The binder covers a mixed surface on a MerR-like DNA binding protein from an unclassified Bradyrhizobium: hydrophobic side chains on helices and strands, with several arginines among them. The binder is a 93-residue miniprotein that lays its first helix across this surface, helped by the following loop and later helices.

Target sequence: MPTGIMAIPLETSNLLTLIQAAARLEPHLGRVNPINWLADTRRAKSYYRDLGVKPPVPVIHDRRLHYTEEEIERVIAELKAVKSGR

Starting binder: SLPLTREEQLRGLEILANFEVRVLRAAGLPPDADEPPPGSPALARARRELSPEQRELFRRFAEVYRRSPEARRDPYRSRLVDAFVRADRRARA

Predicted structure:
Amino acid sequence: MPTGIMAIPLETSNLLTLIQAAARLEPHLGRVNPINWLADTRRAKSYYRDLGVKPPVPVIHDRRLHYTEEEIERVIAELKAVKSGR
Amino acid sequence: SLPLTREEQLRGLEILANFEVRVLRAAGLPPDADEPPPGSPALARARRELSPEQRELFRRFAEVYRRSPEARRDPYRSRLVDAFVRADRRARA
Repeated sequence: MPTGIMAIPLETSNLLTLIQAAARLEPHLGRVNPINWLADTRRAKSYYRDLGVKPPVPVIHDRRLHYTEEEIERVIAELKAVKSGR
Repeated sequence: SLPLTREEQLRGLEILANFEVRVLRAAGLPPDADEPPPGSPALARARRELSPEQRELFRRFAEVYRRSPEARRDPYRSRLVDAFVRADRRARA
């Protein structure tokens, strides 16, 4: 198996897997399960109520859900802003 | 209590979420599409894309997930897990 020939370029190293994105979001989501929230809000018919933020837009890489660090940091900042205005 | 470790539970949820995306892709649908039909050939194809290790963990995860409150909150994922179990049993028979 070629493991390093087509390695992801350094600029794409900012991609987070679903588990990595969930770990970043967990402190900001209260009782909401971050993996379930990410997986649900990918769909047009989400069962989750609007948390007052636009859900992160995923990137499909290697047939799997990923999220850019930038997108997850945007979501975190917005979640913090919503909690502060409560 | 669940028979899986916390790490295994998280990994199983990750496999499930990505399995949804794989089924949609195998059906020729975009990743933000609503649920595909559970019994389609796309499900069998998506199952084959999982590694043997992923299938084994997902199989164990499915046993626990089907009884969880999370399954009741997401009927599509619950049906998808059930469909995976049936397809997996058929493939191993």

All structures and binding outcomes here are predictions from a modeled interface, not measurements.

## Trial 1: E14F and Q54E

Binder E14, in helix 1, rests against target I19, while Q54 in helix 3 grazes target R64. The predicted effect of the pair is strongly unfavorable for binding. F14 reaches target L18 as well as I19, but binder E70 loses its hydrogen bond to target N36. The added hydrophobic contact is apparently not enough, and neither mutation is kept.

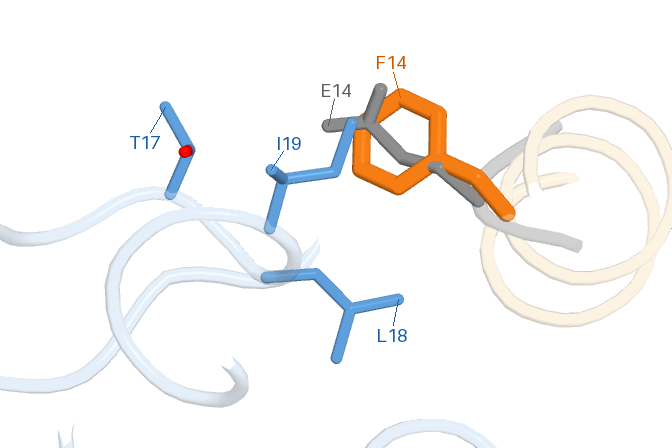
E14F beside target L18 and I19, with the old side chain gray, the new one orange and target residues blue. Dashes in these pictures mark polar contacts in a single prediction; the text follows the consensus of the predictions, so the two can differ.

## Trial 2: N18M

Binder N18, in helix 1, lies against target R64 and hydrogen-bonds to the backbone of L65. Predicted binding after N18M is sharply reduced. Methionine touches target I60, R63, R64 and L65, but the hydrogen bond is gone and the binder shifts. The small amide probably helps register the helix against the target strand.

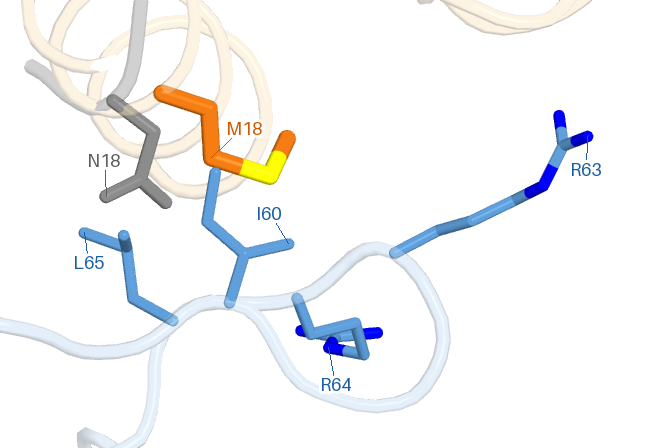
N18M among target I60, R63, R64 and L65, with the old binder laid onto the new pose.

## Trial 3: L13F and L24F

In helix 1, L13 contacts target I35 and L24 brushes target R42. With both phenylalanines, the modeled complex seems much more loosely bound. F13 adds target N36, F24 makes no lasting contact, and binder D74 loses its salt bridge to target R43. The extra bulk may disturb how the binder sits.

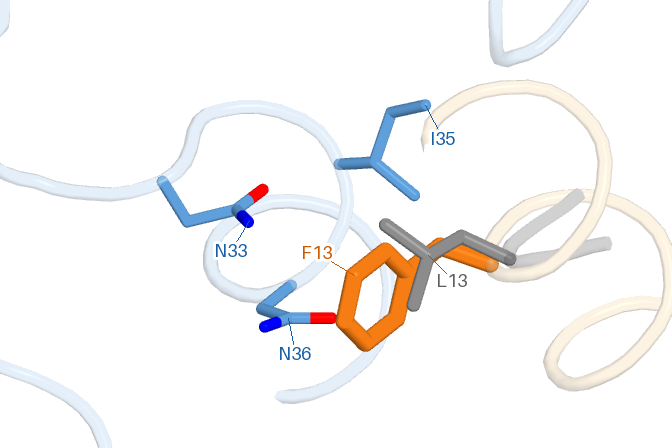
L13F beside target N33, I35 and N36.

## Trial 4: E14K and D32E

Binder E14 touches target I19, and loop residue D32 forms a backbone-to-backbone hydrogen bond with target A44. Against the working design, still the starting sequence, this variant is predicted to be far worse. It has no reliable placement, so there are no contacts to read. Reversing a charge near an arginine-rich surface is a plausible cause.

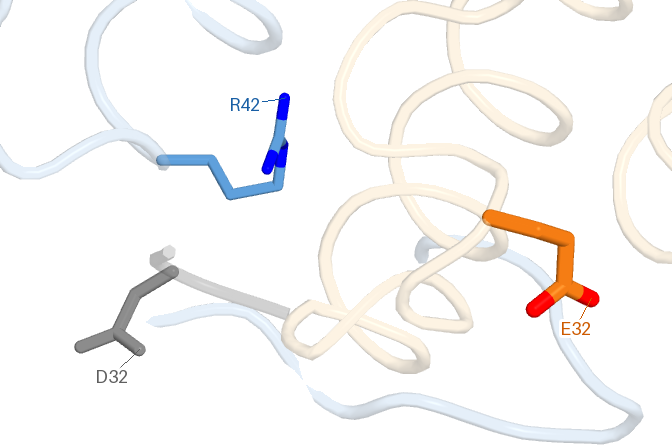
D32E near target R42, with the variant laid onto the earlier pose.

## Trial 5: D32E and E49N

D32E returns at the contact with target A44, now with a mutation of helix 2 residue E49, which forms a salt bridge to target R63. Predicted affinity stays about level, and the working design stands. E32 keeps the backbone bond, which needs no particular side chain, while N49 lets go of R63. That bridge looks dispensable, and E14K becomes the likelier culprit in trial 4.

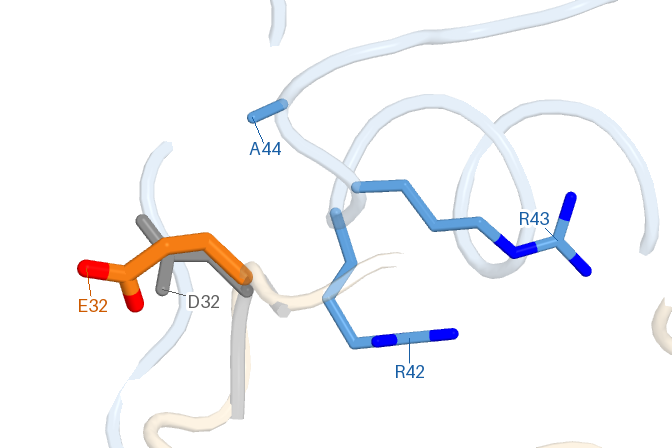
D32E beside target R42, R43 and A44.

## Trial 6: E20Y

Binder E20, in helix 1, forms salt bridges with target R42 and R43. The computed effect of E20Y is unfavorable. Tyrosine only skims R42, and R43 trades binder D74 for D34. A neutral ring probably cannot replace a carboxylate beside these arginines.

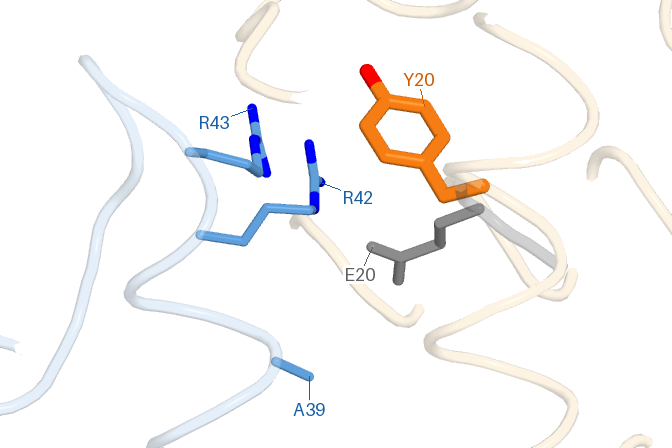
E20Y beside target A39, R42 and R43.

## Trial 7: E70F and R73V

In helix 4, E70 hydrogen-bonds to target N36 and R73 lightly touches target Y47. Binding after these mutations is predicted to be reduced. F70 leans on N36 without the hydrogen bond, V73 stays marginal, and binder P75 loses Y47. Giving up a polar partner for N36 may contribute, though the mutations are not separated.

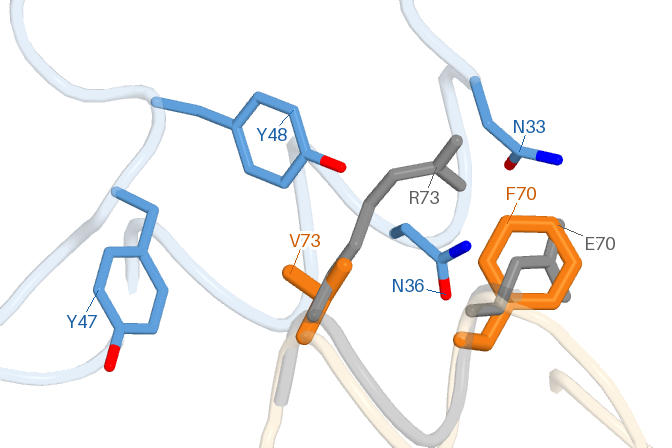
E70F and R73V near target N36 and Y47.

## Trial 8: R22F and E49Y

Binder R22, in helix 1, sits near the like charges of target R63 and R64, while E49 pairs with R63. With aromatics at both positions, the modeled complex seems far more loosely bound. No dependable pose emerges, so contacts cannot explain the loss. The missing salt bridge alone is an unlikely cause, given trial 5.

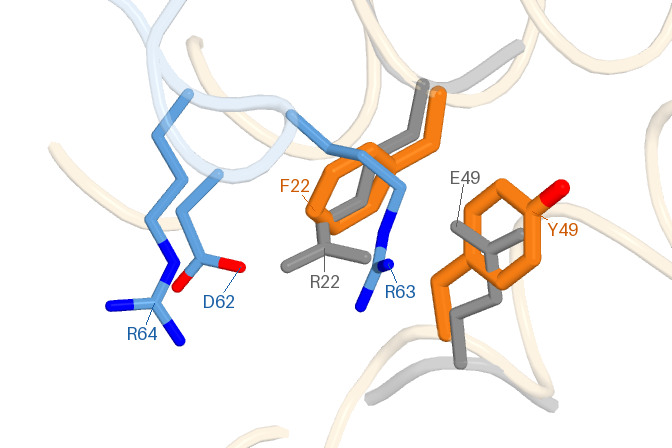
R22F and E49Y near target D62, R63 and R64, with the variant laid onto the earlier pose.

## Trial 9: Y76Q

Binder Y76, in helix 5, lies against target R43. Compared with the working design, Y76Q is predicted to bind better. Glutamine retains R43 and also meets target Y47, making a hydrogen bond to it. A flexible amide seems to suit this polar loop better than a rigid ring. Y76Q is carried forward.

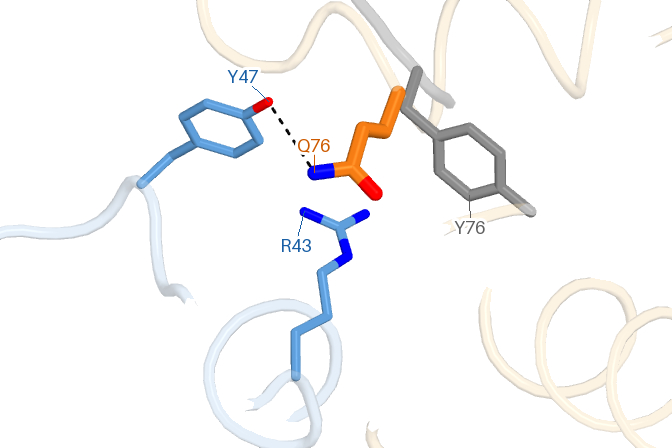
Y76Q beside target R43 and Y47.

## Trial 10: R22H and R73P

Binder R22 faces target R63 and R64, and R73 is just within reach of target Y47. For this variant, predicted affinity holds roughly steady. H22 rests on R63 and P73 makes no stable contact, while binder V21 loses target I60. Any relief of charge repulsion may be offset by lost packing. Neither mutation is kept.

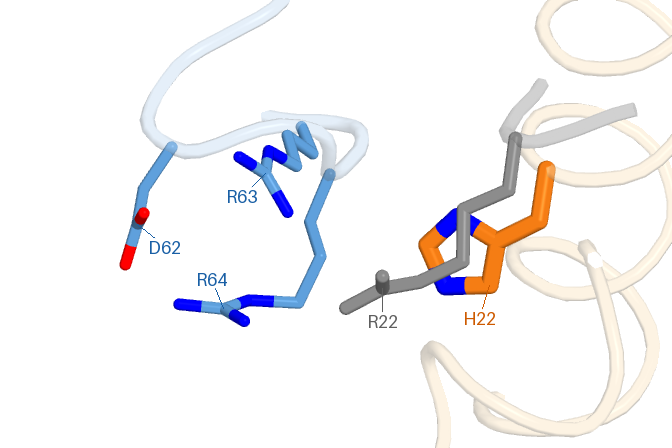
R22H beside target D62, R63 and R64.

## Trial 11: L10R and R77E

L10 in helix 1 covers target I35, and R77 in helix 5 hydrogen-bonds to target N36, close to the like charge of R43. The predicted effect is strongly unfavorable, and the binder cannot be placed with confidence. Putting a charge against hydrophobic I35 could be responsible, as could losing the arginine's hydrogen bond.

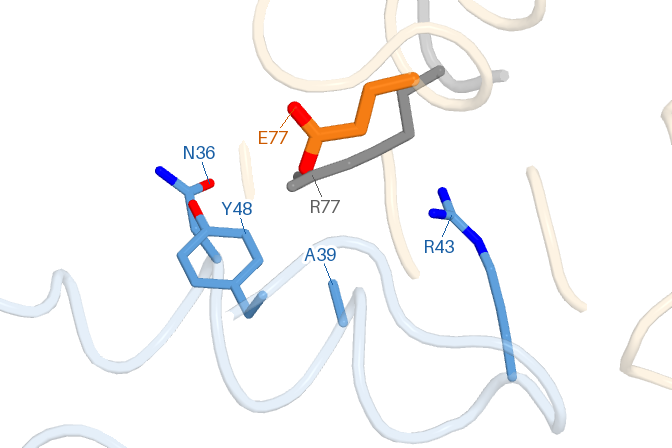
R77E near target N36, A39 and R43, with the variant laid onto the earlier pose.

## Trial 12: P31W and D34E

In the binder's loop, P31 touches target I60 and hydrogen-bonds through its backbone to R42, while D34 grazes target K45. Predicted binding improves, and both mutations join the working design. W31 keeps the backbone bond and spreads over target R42, V57, P58 and I60, and E34 settles against K45. The broad indole plausibly covers hydrophobic surface that proline cannot reach, although either mutation could contribute.

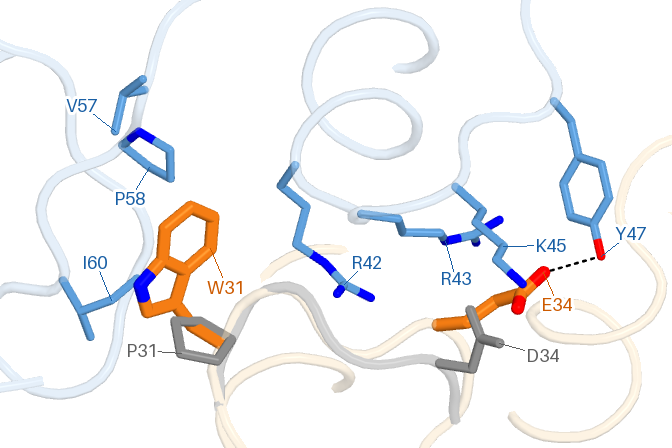
P31W and D34E among target R42, K45, V57, P58 and I60.

## Trial 13: N18M

N18M is tried in the updated binder, where N18 still contacts target R64 and the L65 backbone. The modeled complex seems much more loosely bound. M18 touches target I60, R63 and R64 without the hydrogen bond; binder W31 loses I60, and D32 loses its bond to target A44. Again, packing appears a poor substitute for this polar anchor.

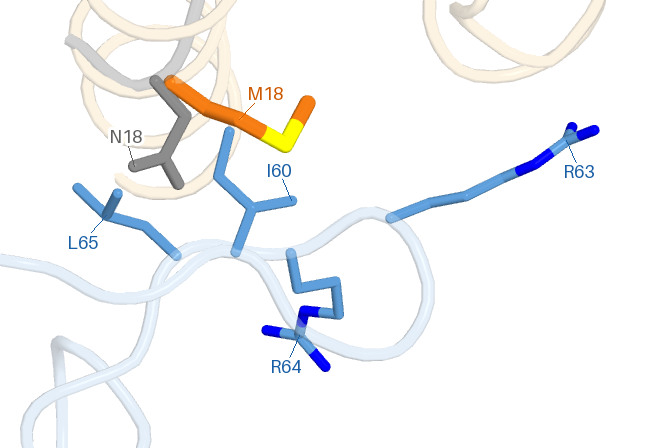
N18M beside target I60, R63, R64 and L65, with the old binder laid onto the new pose.

## Trial 14: R25Q and E34D

Binder R25, in helix 1, lies along target R63, and E34 along target K45. The variant is computed to be about equivalent to the working design and is not adopted. Both new side chains make only glancing contact, while binder E70 and Q76 gain hydrogen bonds to target N36 and R43, respectively. Tolerating the return to aspartate hints that W31 matters more in trial 12, though R25Q clouds the comparison.

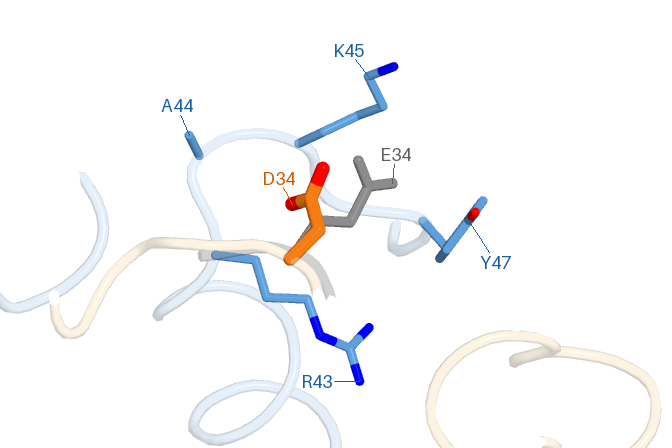
E34D near target R43, A44 and K45.

## Trial 15: N18H and W31P

Binder N18 holds the target strand at R64 and L65, and W31 covers the patch around target V57 and P58. Predicted affinity falls steeply. H18 keeps the hydrogen bond to L65 and adds target L18, whereas P31 gives up packing against R42, V57 and P58. The uncovered patch may explain the drop, but histidine could also fit poorly despite its hydrogen bond.

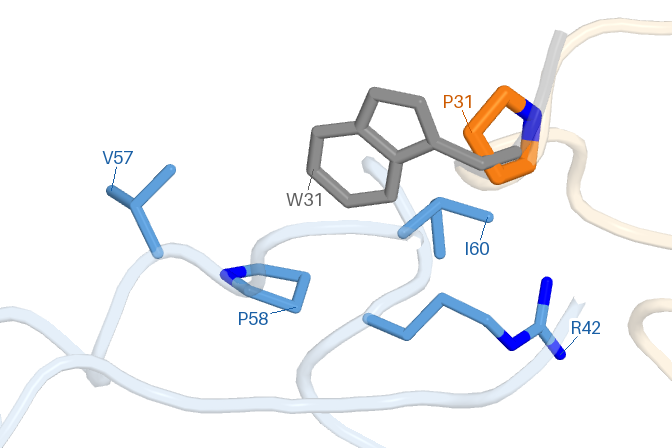
W31P beside target R42, V57, P58 and I60.

## Trial 16: L13V and E56R

Binder L13 sits on target I35, and E56 in helix 3 has no consistent target contact. The predicted effect is favorable, and both mutations are kept. V13 still touches I35, and R56 makes no steady contact. Binder A17 now meets target A39, while E20 loses its bridge to R43 but retains R42. A smaller residue at 13 may let the helix settle closer, though an indirect effect of R56 is possible.

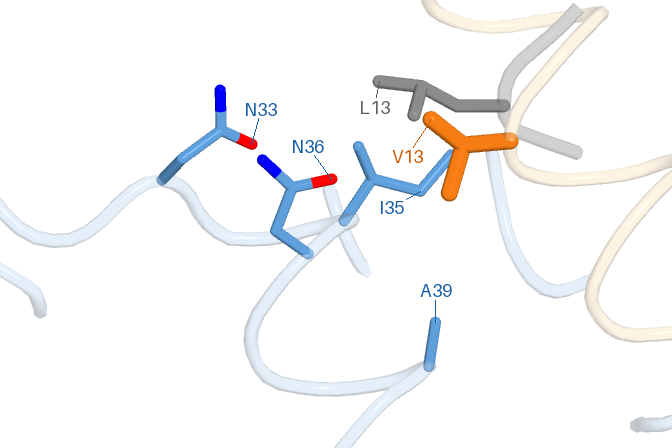
L13V near target I35, N36 and A39.

## The final design

The best design carries L13V, P31W, D34E, E56R and Y76Q. It is predicted to bind far better than the start, with a confidently modeled interface.

Final binder: SLPLTREEQLRGVEILANFEVRVLRAAGLPWDAEEPPPGSPALARARRELSPEQRRLFRRFAEVYRRSPEARRDPQRSRLVDAFVRADRRARA

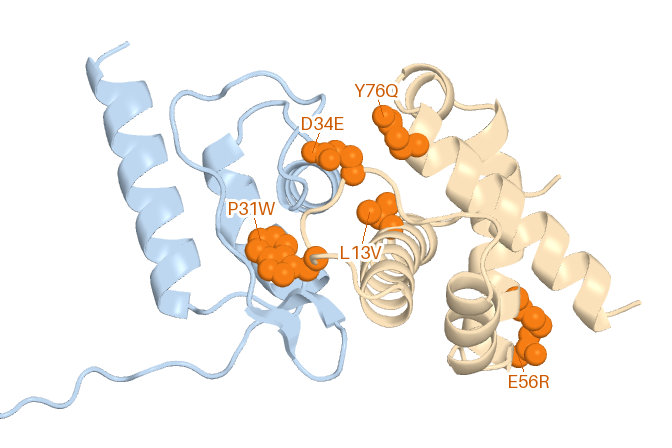
The final complex, with the target pale blue, the binder pale orange and side chains that differ from the start as orange spheres.

## What this target wants

Along helix 1, the predictions favor modest hydrophobic side chains: L10 and V13 on target I35, A17 on target A39, and V21 on target I60 and L65. They also favor asparagine at binder position 18, bonded to the L65 backbone, and glutamate at 20, paired with target R42. Beyond the helix, they favor glutamine at 76 for target Y47 and, less cleanly isolated, tryptophan at 31 over target V57, P58 and I60, with the loop's backbone bonded to target R42 and A44.

Binder positions 22, 25, 32, 34, 49 and 73 accept some substitutions with little predicted change. The clearest things to avoid are methionine at 18 and tyrosine at 20, which remove specific polar bonds. Paired mutations also caution against positive charge at 10 or 14, an acid at 77, and phenylalanine along helix 1.